# Fitting a Three-Helix Minibinder to a Mixed, Acidic Strand Surface

The target is a bacterial DUF2283 domain-containing protein, and the binder is an 88-residue minibinder built from three helices. The structures and the binding effects described here are all computed predictions; none has been measured.

The site poses a mixed chemical problem. The target's strands offer acidic side chains (Asp6, Asp13, Glu29) beside greasy ones (Leu4, Ile11, Ile35) and polar ones (His37, Gln46, Thr48). Next to them lies a loop, Thr19 to Val25, with little side-chain bulk around its glycines. A binder has to answer charge with charge, cover the hydrophobic patches and still come close to the backbone.

Target sequence: MKVLYDETNDILDVVFVDTDGTSGVAGYELDDGIILHVSAEWQPIQLTVVNYRRLTALPSIHFQGLARHSEDIRPRLIEIVTSPPVSAFLRLDSQSLYGHLVNPSLLEVCGSV

Starting binder sequence: MSEERRELIEAIDELLRFLEFHVAGKAEEMLEIRRAKRRLGEEDLRRIEELFRELVEIARENPFVSEEDKRRGEELFERFLRKAREYR

Predicted starting complex, target first:
Amino acid sequence: MKVLYDETNDILDVVFVDTDGTSGVAGYELDDGIILHVSAEWQPIQLTVVNYRRLTALPSIHFQGLARHSEDIRPRLIEIVTSPPVSAFLRLDSQSLYGHLVNPSLLEVCGSV
Amino acid sequence: MSEERRELIEAIDELLRFLEFHVAGKAEEMLEIRRAKRRLGEEDLRRIEELFRELVEIARENPFVSEEDKRRGEELFERFLRKAREYR
């Protein structure tokens, strides 16, 4: 697992699975600027968060992007987001779809590229 | 900043937003593009073009990307190439 933080643009990328970028990856918006990439087998591949520090300063986020996905997709995404490894970076209440991002202090250990 | 430079940065950003949605596992390459975008020297532009060409090809081959979105990716790449030529 690699954690890359672009300090200049405030973009966090968490790469859960090392891949050469080949096929079989779908991107799903969880909210504005929060994108989860998932394999055809519903395995988390990457999480991208734009405006990462700004969003972590919020006490809570209503994941409306997640709510807008279809009935076929939304429960699968919720299960992934509430499970390791994604749950290490994002806390979600599966019923309300409110949650928050993990404290930036914890990410200092991961460093940036 | 010149209008050509601003338009080039916009073309790079628009293509990056597209790629962030349709390509995964290339976060280091995308970071490299963002860093090169700050400089936009000749070597930076060659590297950005090289990386975008690779990333657009990945999106083209991704079965989860619709044919409409594949065409959009090609259009965004062509726009980047035009703006890069105008900037040089």

In the starting model, the end of helix 1, the loop after it and helix 2 cover the strands, while helix 3 and the loop after it reach the target's glycine-containing loop. Each step below makes one mutation in the best design so far and compares the result with that design.

## Step 1: F64N

Problem: The binder's Phe64 sits in the loop after helix 3 and packs against the target's Gly24, Val25, Ala26 and Ala40. Can a small polar amide do the job of an aromatic ring here?

Solution: F64N ranks lower, and the starting design stays the best design so far. The model does not place Asn64 with any confidence, so its contacts can't be read. A likely reason is that a polar side chain is a poor match for a mostly nonpolar pocket.

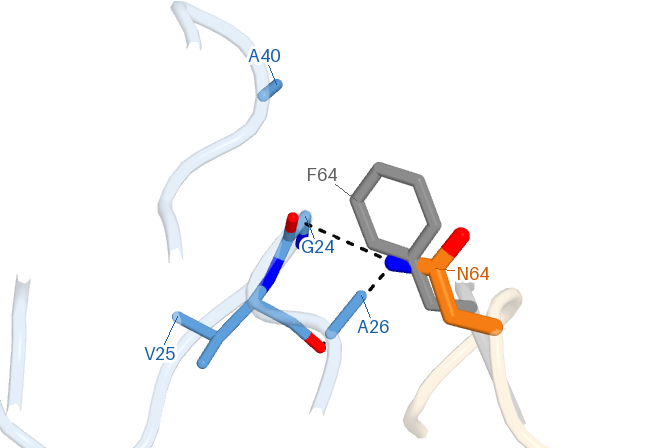
Close-up of F64N, with the old side chain in gray, the new one in orange and the target's Gly24, Val25, Ala26 and Ala40 in blue. Throughout, dashed lines are the polar contacts of just the one model drawn; only those that persist from model to model count as bonds in the text.

## Step 2: L31M

Problem: Leu31, on the binder's helix 2, lies against the target's Asp6. What happens when this branched side chain becomes a longer, unbranched one?

Solution: L31M is expected to enhance affinity by a large margin, and it becomes the best design so far. Met31 still packs against Asp6 and now also meets the target's Val113. The longer side chain probably covers more of the surface.

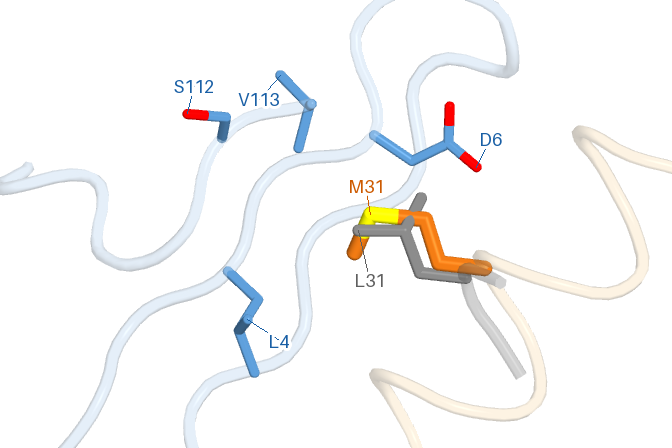
Close-up of L31M with the target's Leu4, Asp6, Ser112 and Val113.

## Step 3: E20R

Problem: Near the end of helix 1, the binder's Glu20 makes a hydrogen bond to the target's His37 through its backbone, not its side chain. Does it matter if the side chain changes from acidic to basic, and grows?

Solution: It appears to matter a great deal. E20R ranks far lower and is not kept. The model gives no trustworthy position for Arg20, so the cause stays uncertain, though the larger side chain may be hard to fit.

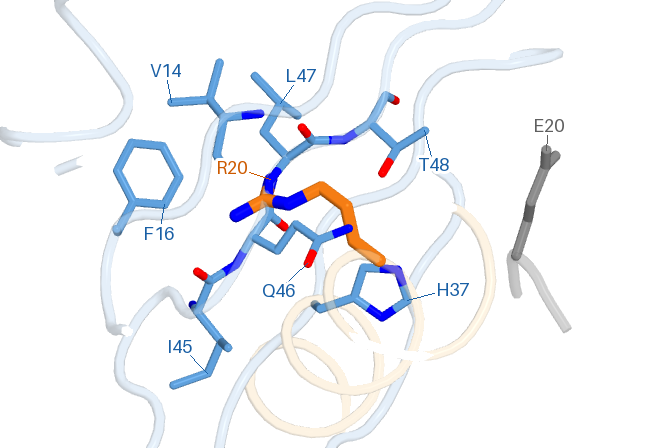
Close-up of E20R, laid onto the earlier design's pose, with the target's Val14, Phe16, His37, Ile45, Gln46, Leu47 and Thr48.

## Step 4: M31Y

Problem: Met31 now touches the target's Asp6 and Val113. Could an aromatic ring with a hydroxyl group cover the same ground?

Solution: M31Y is expected to reduce affinity, so Met31 remains. Tyr31 keeps Asp6 but loses Val113, and the neighboring Glu28 of the binder no longer packs on the target's Leu4. The rigid ring seems to suit this spot less well than a flexible chain.

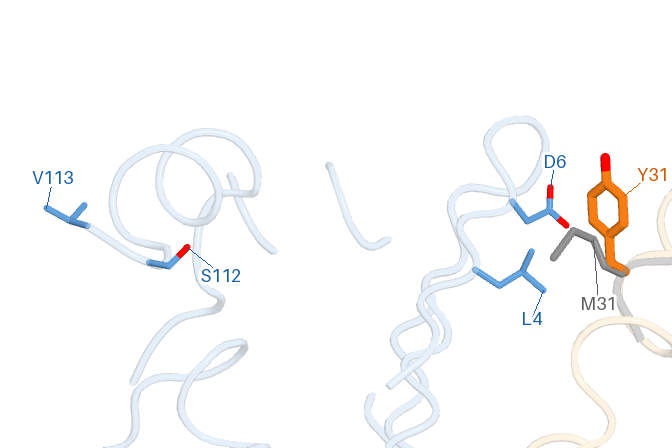
Close-up of M31Y with the target's Leu4, Asp6, Ser112 and Val113.

## Step 5: A27H

Problem: Ala27, at the start of helix 2, makes a small contact with the target's Asp13. Would a larger, polar ring that can carry positive charge do better beside that acid?

Solution: A27H ranks lower, and the best design so far is unchanged. His27 does reach more of the target, touching Leu4 and Val15 as well as Asp13, while the binder's Glu28 loses its packing on Leu4. The added contacts don't explain the poorer result; the extra bulk may cost more than it gains.

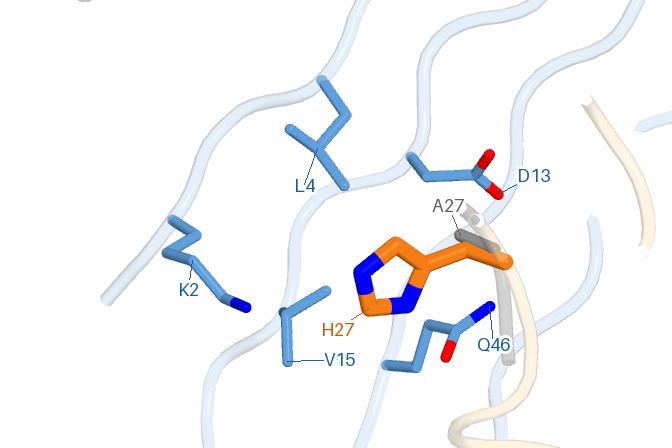
Close-up of A27H with the target's Lys2, Leu4, Asp13, Val15 and Gln46.

## Step 6: E28L

Problem: Glu28 on helix 2 forms a salt bridge with the target's Lys2 and packs on Leu4. Is the charge needed, or will a purely hydrophobic side chain serve?

Solution: The prediction barely moves: E28L ranks level with the best design so far and is not carried forward. Leu28 gives up the salt bridge but keeps Leu4. Perhaps the better hydrophobic match offsets the lost charge pairing.

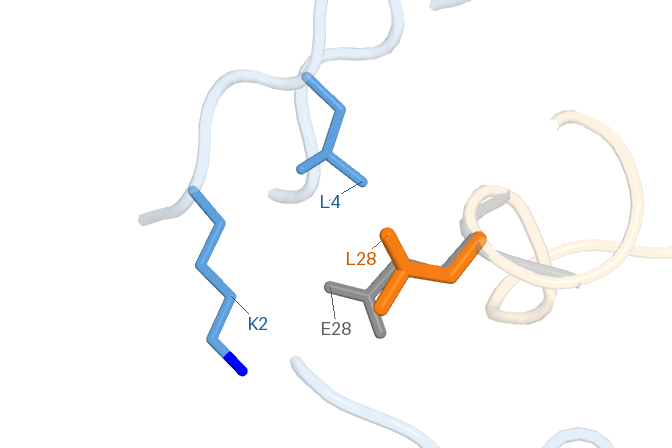
Close-up of E28L with the target's Lys2 and Leu4.

## Step 7: E20W

Problem: Glu20 contributes a backbone hydrogen bond to the target's His37, and hydrophobic residues lie nearby. Can a large aromatic side chain exploit them?

Solution: E20W ranks far lower, and Glu20 stays. Yet Trp20 keeps the hydrogen bond and packs on the target's Gly33, Ile35, Thr48 and Val50. The contact list alone can't account for this drop, though crowding by so large a side chain is a reasonable suspicion.

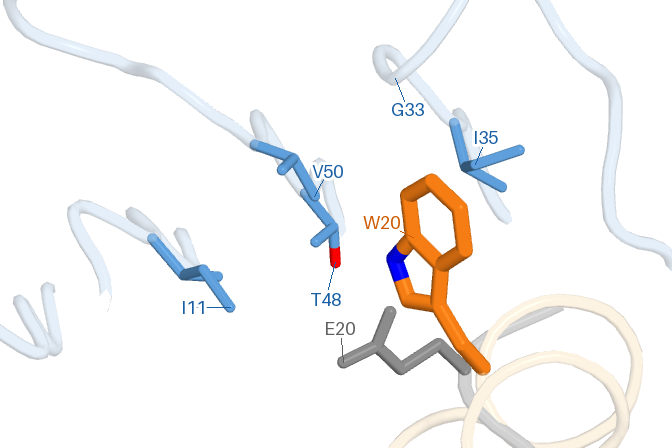
Close-up of E20W with the target's Ile11, Gly33, Ile35, Thr48 and Val50.

## Step 8: F64V

Problem: Phe64 again, with its ring against the target's Gly24, Val25, Ala26 and Ala40. If the pocket wants a nonpolar side chain, is a small one enough?

Solution: Apparently not, since F64V is expected to reduce affinity strongly and is set aside. Val64 still touches Gly24 and Ala26 but loses Val25 and Ala40. It is nonpolar but probably too small to fill the space the ring occupies.

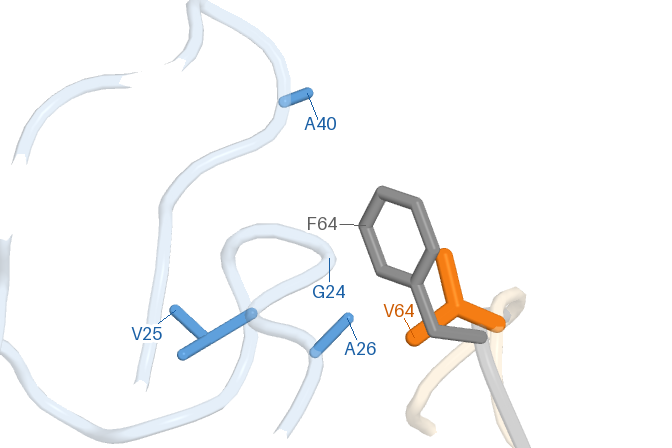
Close-up of F64V with the target's Gly24, Val25, Ala26 and Ala40.

## Step 9: F21I

Problem: Phe21, near the end of helix 1, packs on the target's Gly27 and Ile35 in the best design so far. Does this position need an aromatic ring as well?

Solution: F21I ranks higher and is carried forward, so the best design so far now holds F21I/L31M. Ile21 packs on the target's Glu29, and its backbone makes a hydrogen bond to His37, while the contacts with Gly27 and Ile35 go. A smaller aliphatic side chain may simply fit better here.

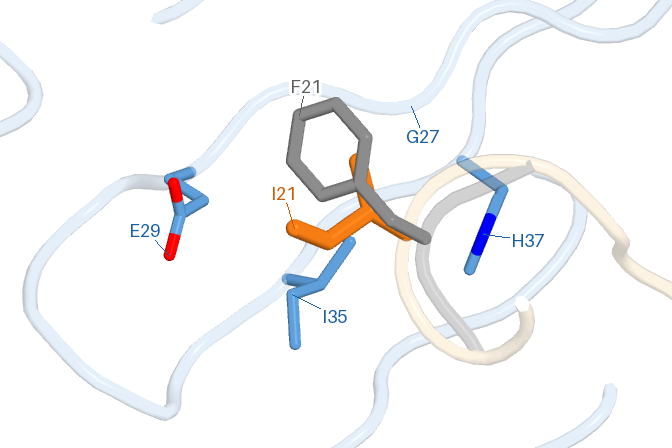
Close-up of F21I with the target's Gly27, Glu29, Ile35 and His37.

## Step 10: K26R

Problem: In the loop between helices 1 and 2, the Lys26 side chain hydrogen-bonds to the backbone of the target's Asp20. Is arginine, with the same charge but a bulkier head, any different?

Solution: No real difference is predicted, and Lys26 is retained. Arg26 keeps the hydrogen bond to the Asp20 backbone. Elsewhere in the binder, Ile21 loses its hydrogen bond to His37 and Ile58 its packing on Gly21, without a visible penalty. The shared positive charge likely makes the two residues interchangeable.

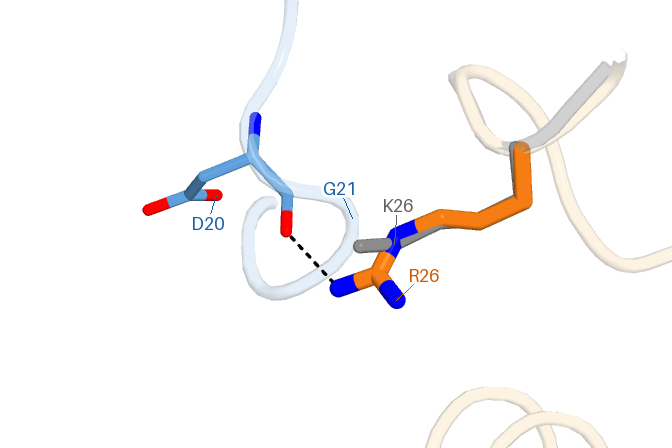
Close-up of K26R with the target's Asp20 and Gly21.

## Step 11: R34K

Problem: Arg34, on helix 2, forms a salt bridge with the target's Asp6 and packs on Asn9 and Ile11. Will any positive charge do?

Solution: R34K ranks far lower, so arginine stays. Lys34 still packs on Asn9 and Ile11, but the salt bridge with Asp6 is gone from the model. Losing that charge pairing is the likely cause.

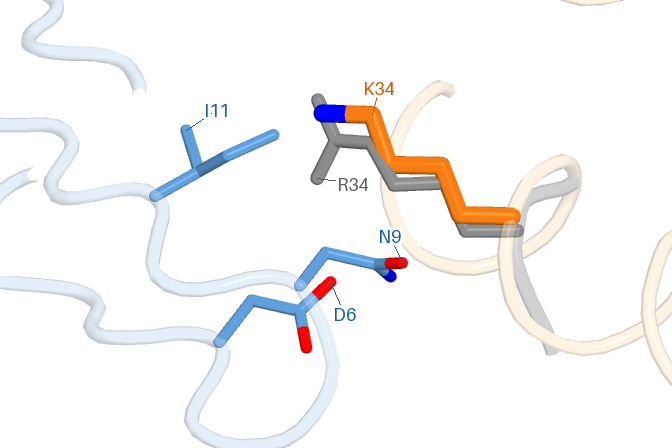
Close-up of R34K with the target's Asp6, Asn9 and Ile11.

## Step 12: R34M

Problem: The same Arg34 pairs with Asp6 and lies over Asn9 and Ile11. What if the side chain keeps its length but has no charge at all?

Solution: R34M is also expected to reduce affinity by a wide margin, and it is rejected. The model can't settle on a position for Met34. A neutral side chain cannot form a salt bridge with Asp6, which probably accounts for much of the loss.

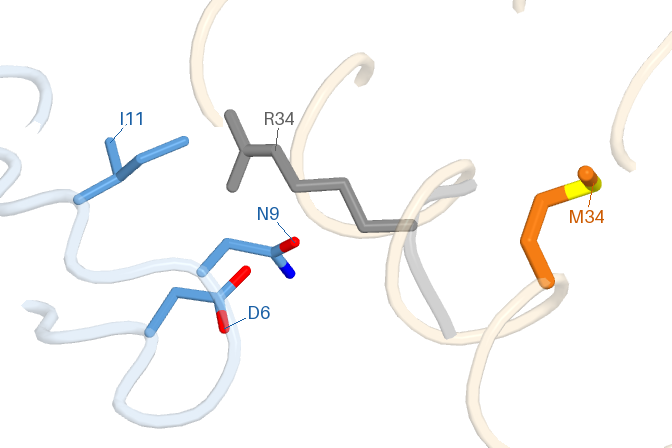
Close-up of R34M, laid onto the earlier design's pose, with the target's Asp6, Asn9 and Ile11.

## Step 13: I21V

Problem: Ile21 packs on the target's Glu29 and hydrogen-bonds to His37 through its backbone. Can the side chain shrink a little further?

Solution: I21V performs about as well as the best design so far in the predictions, and Ile21 is kept. Val21 still packs on Glu29, though the hydrogen bond to His37 no longer appears. The two aliphatic side chains are similar in shape, and that hydrogen bond seems not to be decisive.

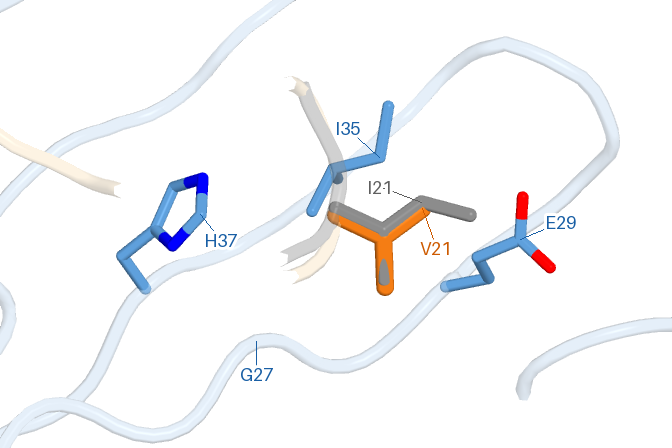
Close-up of I21V with the target's Gly27, Glu29, Ile35 and His37.

## Step 14: A24I

Problem: Ala24, in the loop after helix 1, nestles against the target's Val25, His37 and Gln46. Is there room for a larger hydrophobic side chain?

Solution: A24I ranks far lower and is dropped. Ile24 gains Thr19, keeps Val25 and His37, and loses Gln46. At the same time, the binder's Arg34 loses its salt bridge with Asp6. The added bulk may push the binder out of its preferred fit.

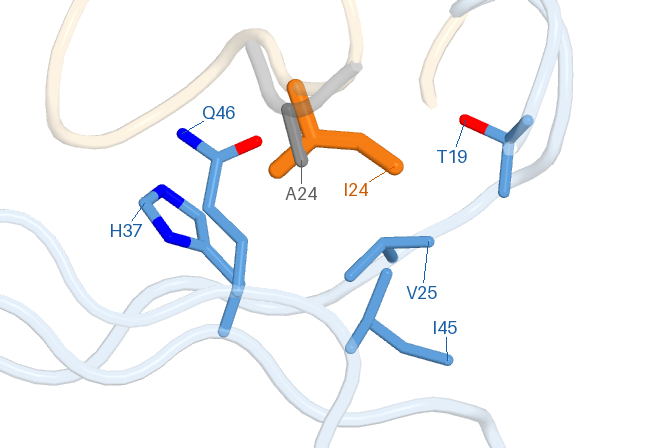
Close-up of A24I with the target's Thr19, Val25, His37, Ile45 and Gln46.

## Step 15: E20T

Problem: Glu20 touches the target only through its backbone hydrogen bond to His37. What does a shorter, uncharged but still polar side chain do here?

Solution: E20T is predicted to bind better, and the best design so far becomes E20T/F21I/L31M. Thr20 keeps the hydrogen bond to His37 and adds packing on the target's Thr48. A compact side chain without charge probably suits this strand surface.

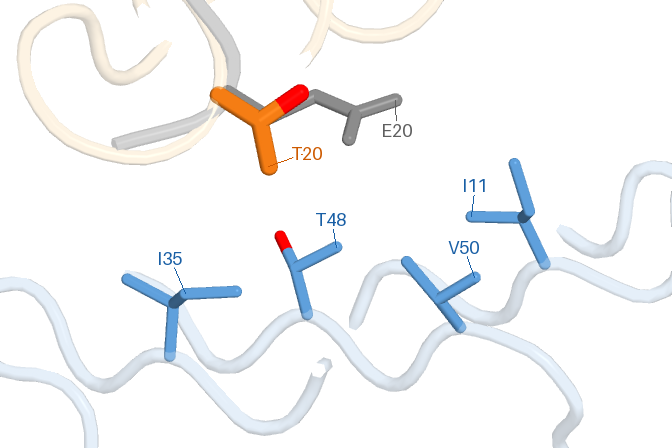
Close-up of E20T with the target's Ile11, Ile35, Thr48 and Val50.

## Step 16: A24P

Problem: In the current model, Ala24 packs on the target's Val25 and His37. Would proline, only slightly larger but much stiffer, hold the loop in place?

Solution: A24P is expected to reduce affinity sharply, and alanine remains. Pro24 shows the same contacts with Val25 and His37, so the contacts don't explain the result. Proline's restricted backbone is one possible cause.

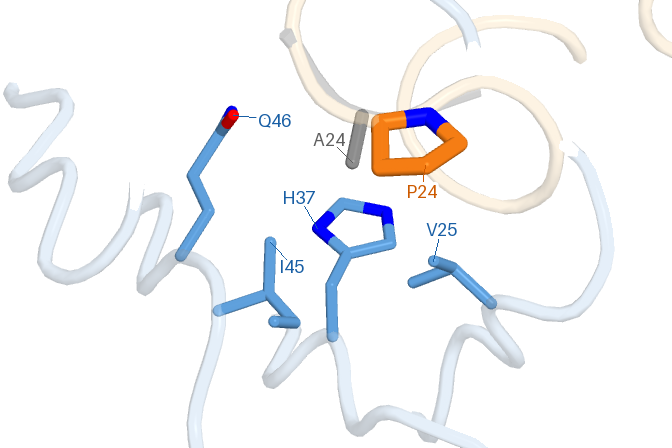
Close-up of A24P with the target's Val25, His37, Ile45 and Gln46.

## Step 17: A24L

Problem: Ala24 still rests on Val25 and His37. Does leucine, which branches farther from the backbone than isoleucine, find space?

Solution: A24L ranks far lower, and the best design so far stands. The model offers no reliable placement for Leu24. Its size is again the likeliest difficulty.

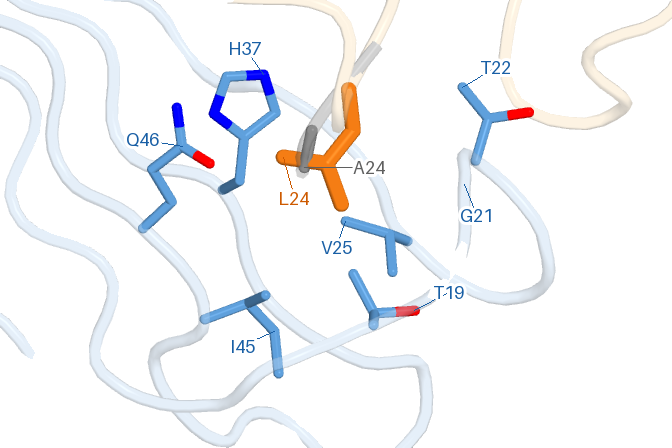
Close-up of A24L with the target's Thr19, Gly21, Thr22, Val25, His37, Ile45 and Gln46.

## Step 18: G25I

Problem: Gly25, next in the loop, has no side chain and makes a backbone hydrogen bond to the target's Gln46. Can it carry a bulky one?

Solution: The predicted loss is large, and Gly25 stays. Ile25 has no dependable position in the model, and the hydrogen bond to Gln46 is no longer seen. A branched side chain probably cannot fit where the loop comes this close.

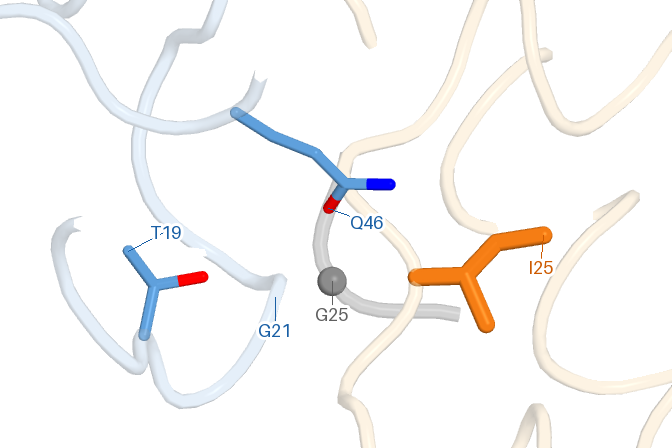
Close-up of G25I with the target's Thr19, Gly21 and Gln46.

## Step 19: A24M

Problem: Ala24 contacts Val25 and His37. Might a slim, flexible chain slip in where branched ones were tried?

Solution: A24M also ranks far lower and is not adopted. Met24 cannot be placed with confidence. Flexibility does not seem to make up for the added size.

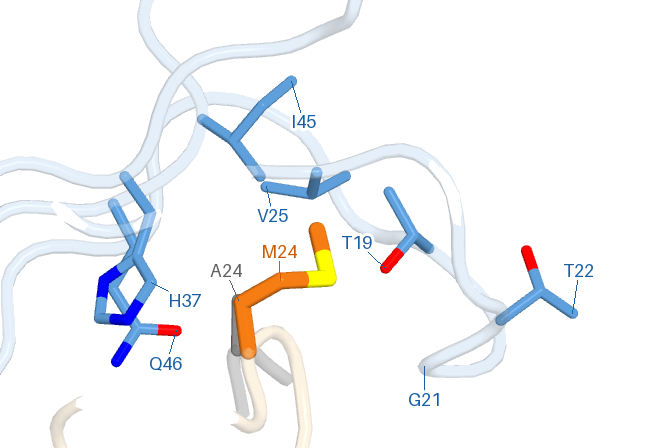
Close-up of A24M with the target's Thr19, Gly21, Thr22, Val25, His37, Ile45 and Gln46.

## The final design

The overall best is E20T/F21I/L31M, which is expected to bind far better than the starting design. Its modelled interface is confident, though whether it truly binds is unknown.

Final binder sequence: MSEERRELIEAIDELLRFLTIHVAGKAEEMMEIRRAKRRLGEEDLRRIEELFRELVEIARENPFVSEEDKRRGEELFERFLRKAREYR

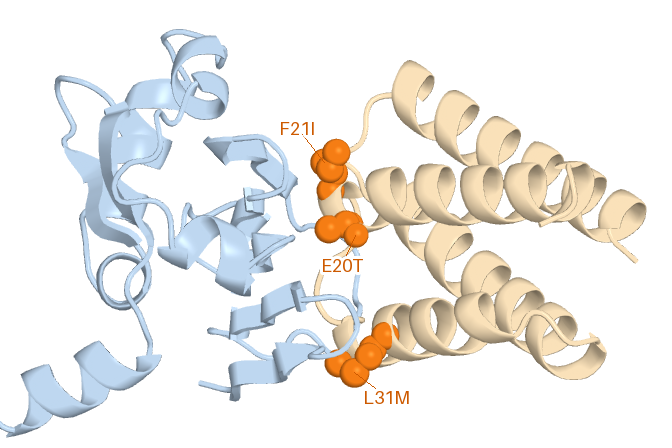
The whole final complex, with the target in pale blue, the binder in pale orange and the side chains that differ from the start as orange spheres.

## What this target wants from a binder

The predictions favor a binder that comes close with small residues in the loop after helix 1 and saves its larger side chains for either side. At position 24 they favor alanine: isoleucine, leucine, methionine and proline all rank far lower. At position 25 they favor glycine, though only isoleucine was tried against it.

Position 34 calls for arginine, which pairs with the target's Asp6 while covering Asn9 and Ile11. Lysine shows that positive charge alone is not enough, and methionine that length alone is not either. Position 64 calls for a large aromatic side chain against Gly24, Val25, Ala26 and Ala40, since both asparagine and valine do worse.

On helix 2, position 31 favors flexible methionine over leucine or tyrosine. Its contact with Val113 is absent from the final model, so that contact may not be the whole explanation. Position 27 favors alanine over histidine. On helix 1, position 21 favors isoleucine or valine over phenylalanine, and position 20 favors compact threonine over glutamate, with arginine and tryptophan far behind.

Some positions are forgiving: glutamate and leucine look equivalent at 28, as do lysine and arginine at 26. The main thing to avoid is bulk where the binder's loop meets Val25, His37 and Gln46. A longer contact list is also a poor guide by itself, since both E20W and A27H gain contacts and still rank lower.